# Side-chain swaps in a nanobody against a Lamin Tail Domain

The target was a Lamin Tail Domain from Clostridiaceae.

Target sequence: METATSNTGIVISDIDKVGEIVTIKNTSGVDVNLEGWTLVSVTGDQRYTFGDFVIKAGASITIASGKSEGDIKWCAANIWNNSGDDFGVLMDDKGSVFSSFED

Starting nanobody, numbered sequentially along the chain: QVKLEESGGGLVQAGRSLRLSCAASEHLSDLALIGWFRQAPGKERESVAVIDIQLDSISYADSVKGRFTISRDNAKKTLYLQMNSLKPEDTAVYYCAALDTDPSSRISWGQGTQVTVSS

Predicted starting complex, target first:
């Protein structure tokens, strides 16, 4: 592959604020270990720091809060604002923003 | 932690305009994200307009698209929100918020500026 246009992006693809599920997709061509990355709910100043977890190339994973279940459980409390606009951020362990998502 | 101070709020008639300012203690280019949020009485705080500094992208809440414009002046370390065609529903305390590039840092919030839109 000669092109420099490879996408190394790990992106938030959806926030289901009522269902308390965030979906993250690996749109890059490589497996990525998310250890030390953070997922932030901005309006509530809530953050999740990933442990040792590999998101495979092309895969989607779910991070659940509240009563929901997913590939990763964040917490039992509701995180996302059901009645107003919220904003999610995914940062790597160096503080680089890989994705932001307005729900 | 970056320090933020909002100004420019006030009482305004519906249909009129206001411009909010947010003075930052750091260069905006050193941040990961900066934006405007608002909280109306009895409601949860919500996003209004956000600049992702590193991705160089801007997001707006649907309720303000076409009416509000976020902008910045890096030399003055200042973020702006131009609010046109104001509606009573825009009445809220408006907050500036920023996230720096240290992944252990908390989000920095200003003290807020009141915007009241009368019919």
């Amino acid at each position: 592959m000669e092109t420099a246009t490879s996408n190394t992006g790990i992106v938030i693809s959806d926030i289901d604020k009522v269902g308390e599920i965030v979906t993250i997709k690996n749109t890059s061509g490589v497996d990525v270990n998310l250890e030390g990355w953070t997922l932030v709910s901005v309006t509530g100043d809530q953050r999740y720091t990933f442990g040792d977890f590999v998101i495979k190339a092309g895969a989607s994973i779910t991070i659940a809060s509240g009563k929901s279940e997913g590939d990763i459980k964040w917490c039992a409390a509701n995180i996302w604002n059901n009645s107003g606009d919220d904003f999610g951020v995914l940062m790597d362990d160096k503080g680089s923003v890989f994705s932001s998502f307005e729900d | 932690q970056v320090k933020l101070e909002e100004s420019g709020g006030g009482l305004v008639q519906a249909g009129r305009s206001l411009r909010l300012s947010c003075a930052a203690s750091e260069h905006l280019s050193d941040l990961a994200l900066i934006g405007w949020f608002r909280q109306a009485p009895g409601k949860e705080r919500e996003s209004v307009a956000v600049i992702d500094i590193q991705l160089d992208s801007i997001s707006y809440a649907d309720s303000v698209k076409g009416r509000f414009t976020i902008s910045r002046d890096n030399a003055k370390k200042t973020l702006y929100l131009q609010m046109n065609s104001l509606k009573p529903e825009d009445t809220a305390v408006y907050y500036c918020a920023a996230l720096d590039t240290d992944p252990s840092s908390r989000i920095s919030w200003g003290q807020g500026t009141q915007v009241t839109v009368s019919s």

All structures and effects on binding here were computed by a predictive model, not measured.

## Loops facing the target's Phe87, Met91 and Arg47

The first candidate combined S59G and P103R. The binder's Ser59, in CDR2, had grazed the target's Phe87, while Pro103 in CDR3 had hydrogen-bonded through its backbone to the target's Arg47. Given these swaps, the model expected weaker binding than for the starting design, which remained the incumbent. No reliable pose emerged. Both swaps could have loosened the backbone, and arginine may have repelled Arg47, but their effects could not be separated.

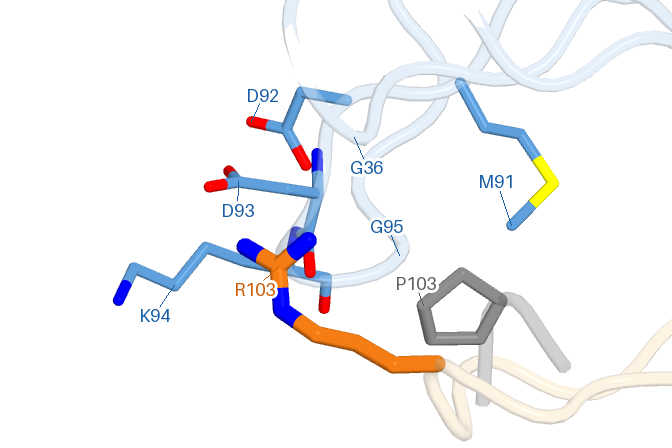
P103R laid onto the earlier design's pose near the target's Met91, Asp93 and Lys94, with the old side chain gray, the new one orange and target residues blue. Throughout, dashed lines are the polar contacts of just the one model drawn; a bond that most other predictions lack is treated as absent in the text.

Next came D100N, at a CDR3 aspartate that only brushed the target's Met91. After this swap, predicted affinity was on par with the incumbent's, and Asp100 was kept. Asparagine made the same faint contact, so the charge seemed to matter little. Elsewhere, the binder's Pro103 gained contact with the target's Asp93, and its Ala61 lost a backbone hydrogen bond to the target's Glu102.

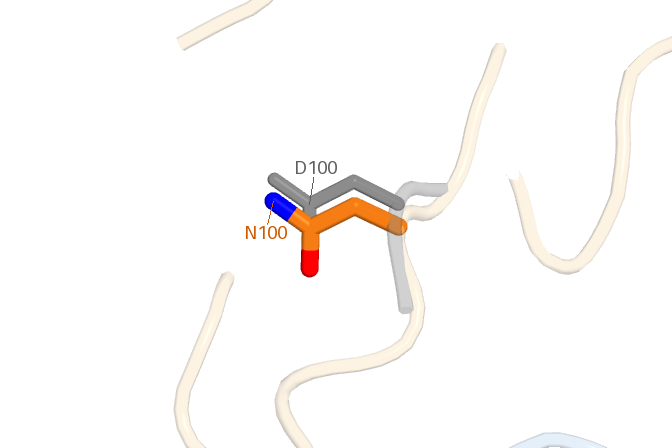
D100N in close-up, with no target residue near enough to be drawn.

S105I and I107G both altered CDR3. Ser105 had made a backbone hydrogen bond to the target's Arg47, and Ile107 had rested against the target's Val42 and Asp45. With this pair, predicted binding came out weaker than the incumbent's. The model could not place the binder confidently. Stripping away the side chain that covered Val42 was a plausible cause, though S105I may have contributed.

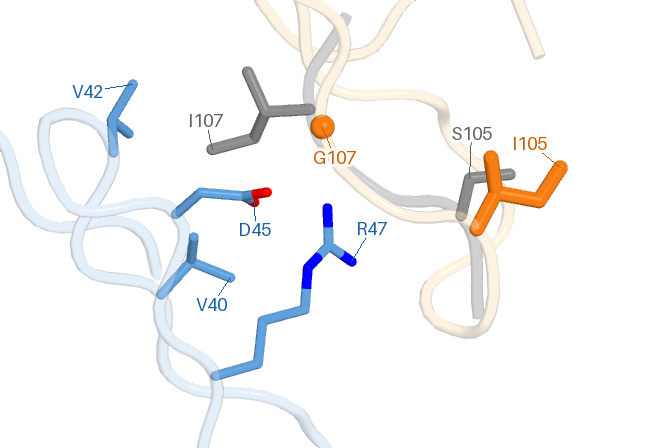
S105I and I107G beside the target's Val40, Val42, Asp45 and Arg47.

Another candidate paired L33H in CDR1 with R106K in CDR3. Leu33 had leaned on the target's Phe87, and Arg106 had lightly touched the target's Asp45 and Arg47. Affinity was predicted to decrease, and the pose was uncertain. Lysine preserved the charge, so suspicion fell more on the polar histidine facing a hydrophobic surface, although neither swap was tried alone.

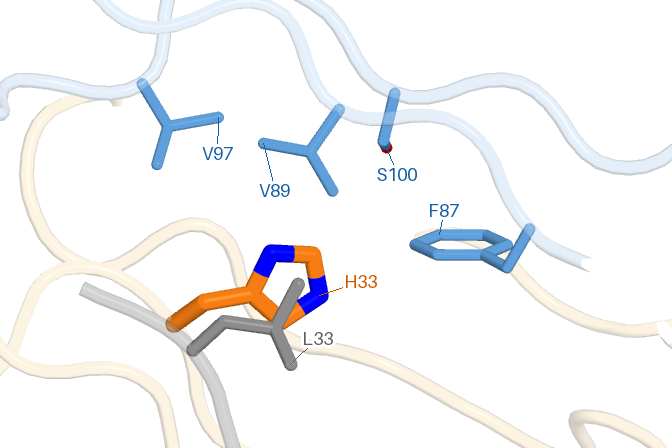
L33H near the target's Phe87, Val89 and Val97.

V50A and R106I changed a CDR2 valine that lay against the target's Phe87, along with the same lightly engaged arginine. This variant was predicted to bind worse, with no dependable pose. Alanine may have left a gap beside Phe87, while isoleucine removed a positive charge near the target's Asp45. Either could have mattered.

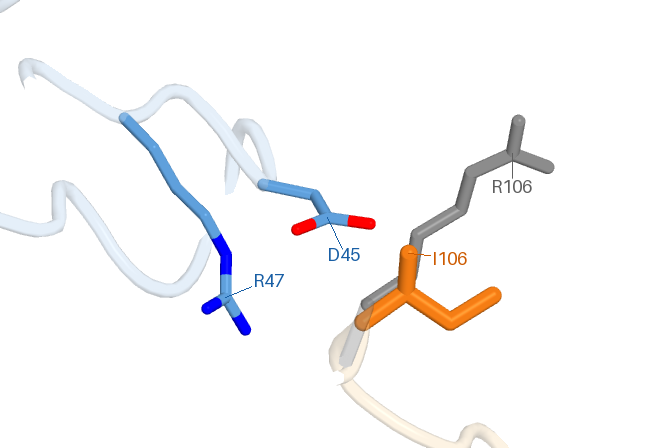
R106I next to the target's Asp45 and Arg47.

## CDR2 and the flanks of CDR3

S57R and T101H were tried together. Ser57 in CDR2 had no consistent target contact, and Thr101 in CDR3 only skimmed the target's Met91, Lys94 and Gly95. Given both swaps, the model expected improved binding, and this candidate became the incumbent. Arg57 hydrogen-bonded to the target's Ser100, including its backbone, and His101 to the backbone of the target's Gly95. The longer polar side chains apparently reached partners that the short ones had missed, though the credit could not be divided.

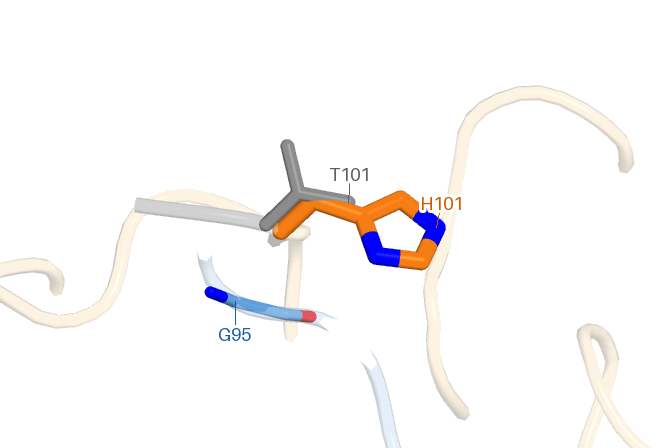
T101H beside the target's Gly95.

I107F enlarged the binder residue that sat against the target's Val42 and Asp45 and, in this incumbent, also formed a backbone hydrogen bond to Asp45. After the swap, the binder showed a large predicted loss in affinity. No trustworthy pose remained. Since the glycine variant had also fared poorly, the site probably needed a particular size and shape, and hydrophobicity alone was not enough.

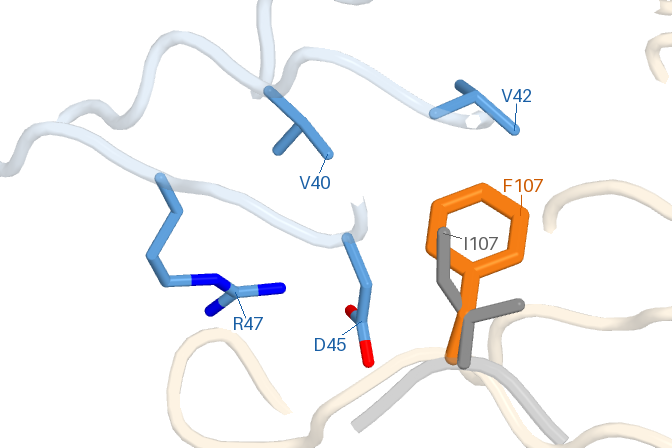
I107F among the target's Val40, Val42, Asp45 and Arg47.

Q54H and S59E both fell in CDR2. Gln54 had contacted the target's Ser96 and Val97, hydrogen-bonding to the Val97 backbone, and Ser59 now lay against the target's Glu102. With these swaps, modelled binding came out far weaker, and the binder's placement was unresolved. Histidine may not have reproduced glutamine's hydrogen bond, and glutamate could have been repelled by Glu102.

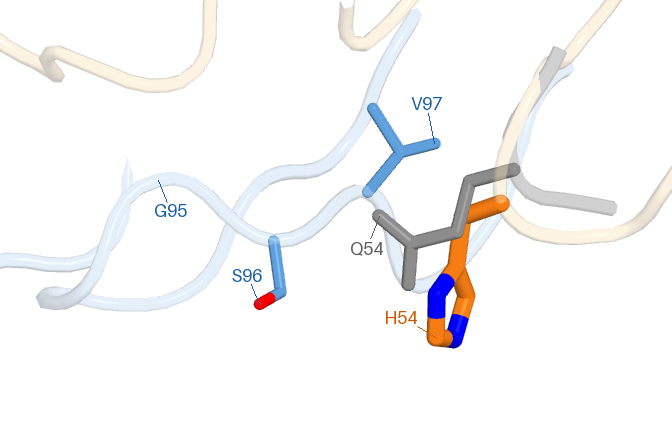
Q54H alongside the target's Gly95, Ser96 and Val97.

Q54N and R57F shortened that same glutamine and replaced the arginine bonded to the target's Ser100. Affinity was predicted to drop sharply. Asn54 hardly reached the target's Ser96 and Val97, and Phe57 lay on the target's Thr3 and Ala4. The binder's Leu55 picked up the target's Thr5 and Ser6, while its Ser59 traded the target's Glu102 for a hydrogen bond to Glu2. CDR2 thus faced the target's N-terminus, and those contacts apparently did not repay the lost hydrogen bonds. Arg57 stayed.

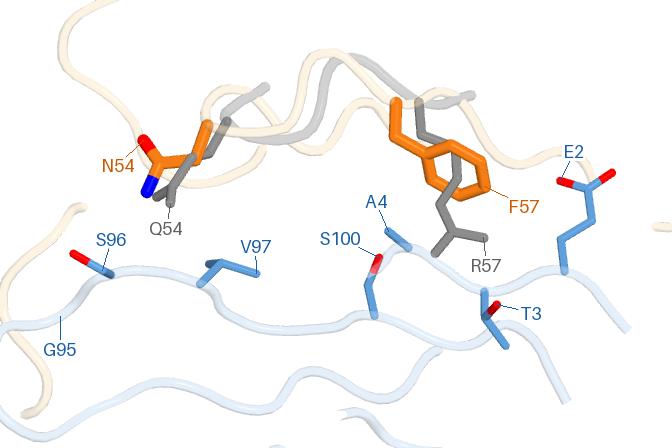
Q54N and R57F with the target's Glu2 to Ala4, Gly95 to Val97, and Ser100.

## CDR3 and CDR1 over the target's strands

L99G removed the CDR3 side chain that pressed on the target's Met91. This variant was predicted to bind far worse than the incumbent, and the model settled on no clear pose. As a lone swap, it pointed directly at Leu99, which likely supplied hydrophobic contact and helped hold the loop's shape.

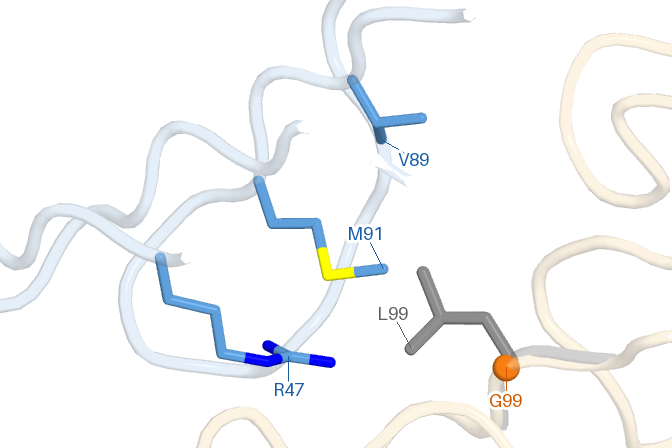
L99G near the target's Arg47, Val89 and Met91.

P103W replaced only the binder proline whose backbone bonded to the target's Arg47. Given this swap, the model expected greatly diminished binding and offered no convincing pose. Proline restricts the backbone, so it may have held CDR3 in position for that bond. Tryptophan's bulk could have added to the cost.

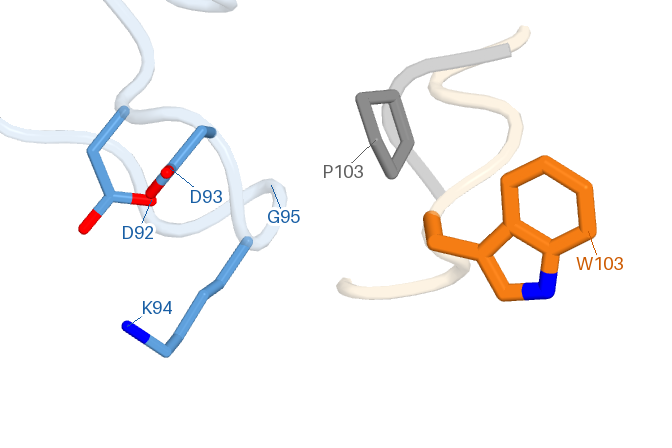
P103W beside the target's Asp92, Asp93, Lys94 and Gly95.

L33F and S59T enlarged the binder residues resting on the target's Phe87 and Glu102, respectively. After these swaps, predicted affinity fell below the incumbent's. Phe33 contacted the target's Val42 and Val89 in place of Phe87, Thr59 stayed on Glu102, and the binder's Trp109 gained the target's Val42. Losing the Leu33 contact with Phe87 may have outweighed these additions, but S59T could not be excluded.

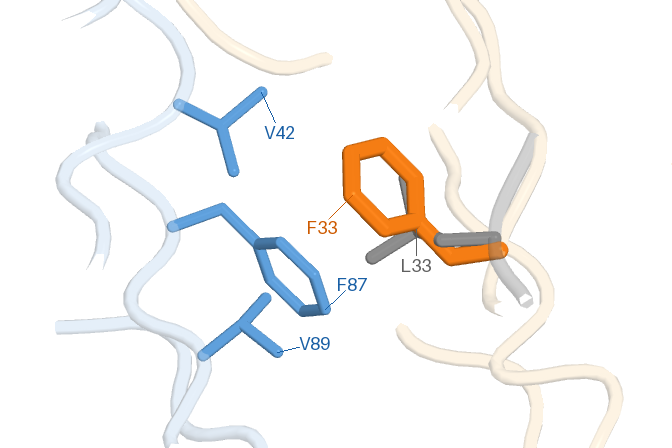
L33F among the target's Val42, Phe87 and Val89.

P103S and S105F changed the CDR3 residues whose backbones bonded to the target's Arg47. With this pair, computed binding came out much weaker. Ser103 had no lasting contact, whereas Phe105 kept its backbone bond and lay against the target's Thr38, Met91 and Gly95. The binder's Arg106 lost a salt bridge with the target's Asp45, and its Glu46 and Trp109 lost the target's Asp85 and Thr43, respectively. This fitted a structural role for the proline, although the phenylalanine may also have shifted the binder.

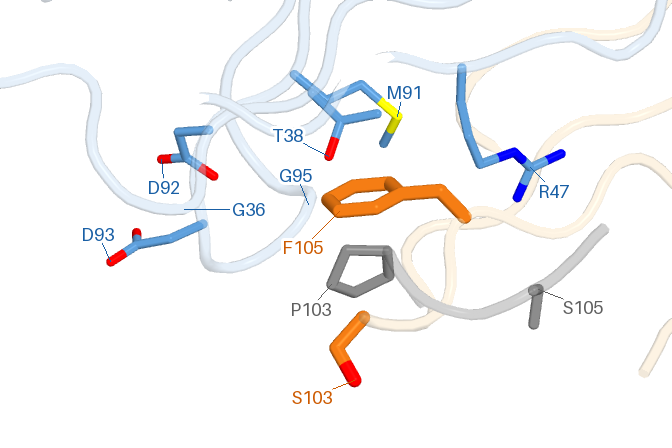
P103S and S105F near the target's Thr38, Arg47, Met91 and Gly95.

## The CDR2 tip and neighbouring loops

D52V and S105K came as a pair. Asp52 in CDR2 had hydrogen-bonded to the target's Ser100, and Ser105 had its backbone bond to the target's Arg47. Affinity was predicted to increase, making this the new incumbent. Val52 nestled against the target's Phe87 and Val97, and Lys105 preserved the backbone bond. The binder's Ser59 gained contact with Phe87, while its Gln54 stopped pressing on Val97. Valine plausibly suited this hydrophobic patch better than a charged group did, though a contribution from lysine could not be ruled out.

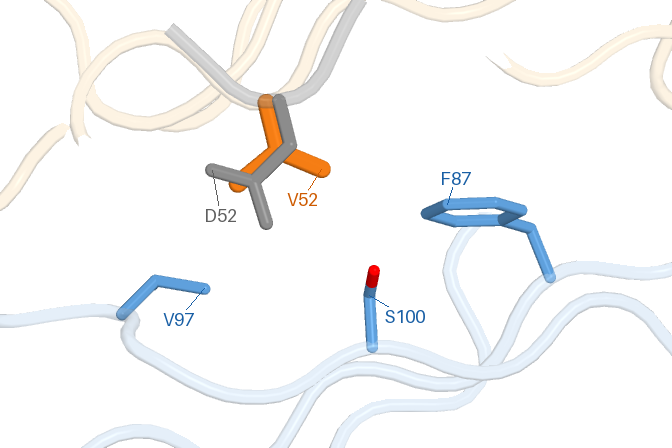
D52V beside the target's Phe87, Val97 and Ser100.

L55I changed a CDR2 leucine that lay against the target's Phe98. This variant was predicted to bind better and took over as the incumbent. Ile55 still contacted Phe98, and the binder's Gln54 lost its contact with the target's Ser96. These contacts did not explain the gain, though isoleucine's different branching may have fitted more snugly.

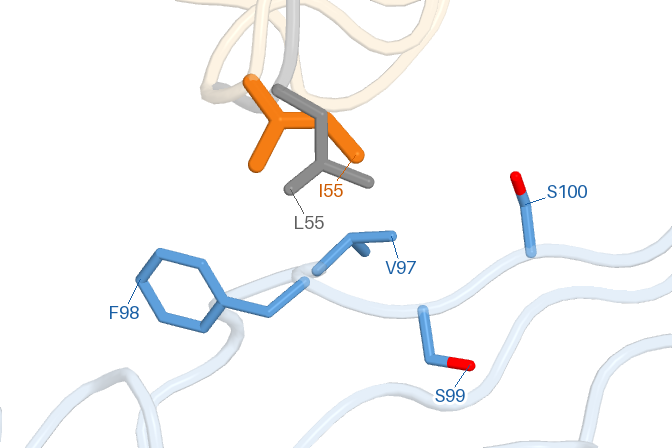
L55I along the target's Val97, Phe98, Ser99 and Ser100.

I55G and I107K replaced the binder isoleucine on the target's Phe98 and the one on the target's Val42 and Asp45. Given these swaps, the model expected far weaker binding, with no well-defined pose. Glycine would have uncovered Phe98, and lysine may have suited Val42 poorly despite the nearby Asp45. The blame could not be apportioned.

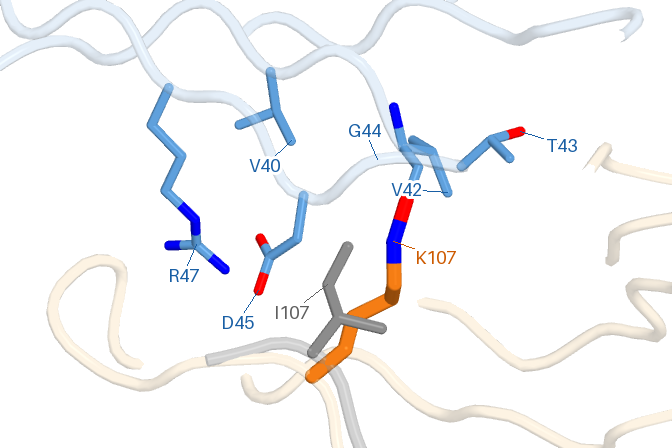
I107K near the target's Val42, Thr43, Asp45 and Arg47.

L33N and P103D altered the binder leucine on the target's Phe87 and the proline bonded to the target's Arg47. After these swaps, the binder showed a large predicted loss in affinity, and its pose was again uncertain. Asparagine probably offered the aromatic ring little, and aspartate lacked proline's rigidity, but neither was isolated.

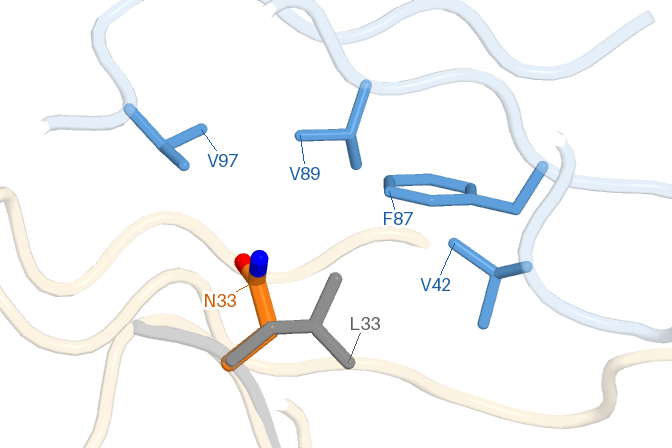
L33N laid onto the earlier design's pose, near the target's Val42, Phe87, Val89 and Val97.

## What this target wanted from a binder

The best design carried D52V, L55I, S57R, T101H and S105K. It was predicted to bind far better than the start, with moderate confidence in the modelled interface.

Final sequence: QVKLEESGGGLVQAGRSLRLSCAASEHLSDLALIGWFRQAPGKERESVAVIVIQIDRISYADSVKGRFTISRDNAKKTLYLQMNSLKPEDTAVYYCAALDHDPSKRISWGQGTQVTVSS

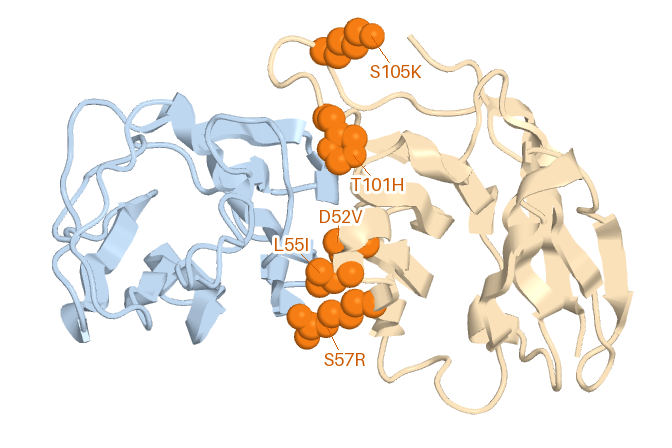
The final complex, with the target pale blue, the binder pale orange and the side chains that differ from the start as orange spheres.

The predictions favored aliphatic side chains on the target's hydrophobic patches. The binder's Leu33, Val50 and Val52 gathered on Phe87, with Ile55 on Phe98, Leu99 on Met91 and Ile107 on Val42. Binder framework residues, never varied, also contributed: Phe37 lay on the target's Val42, Trp109 on its Thr43, and Ser47 made a backbone bond with its Asp85.

Around those patches, the predictions favored polar side chains with reach: the binder's Arg57 to the target's Ser100, His101 to Gly95 and Arg106 to Asp45. They also favored retaining Gln54, which ended up against the target's Phe98, and a small serine at binder position 59. Pro103 and Lys105 met the target's Arg47 through their backbones, and only the proline looked hard to replace.

The things to avoid, by these predictions, were replacing Pro103, putting glycine at hydrophobic contacts, and making binder positions 33 or 107 aromatic or polar. The evidence was clearest for Leu99, Pro103 and Ile107, where lone swaps caused large predicted losses.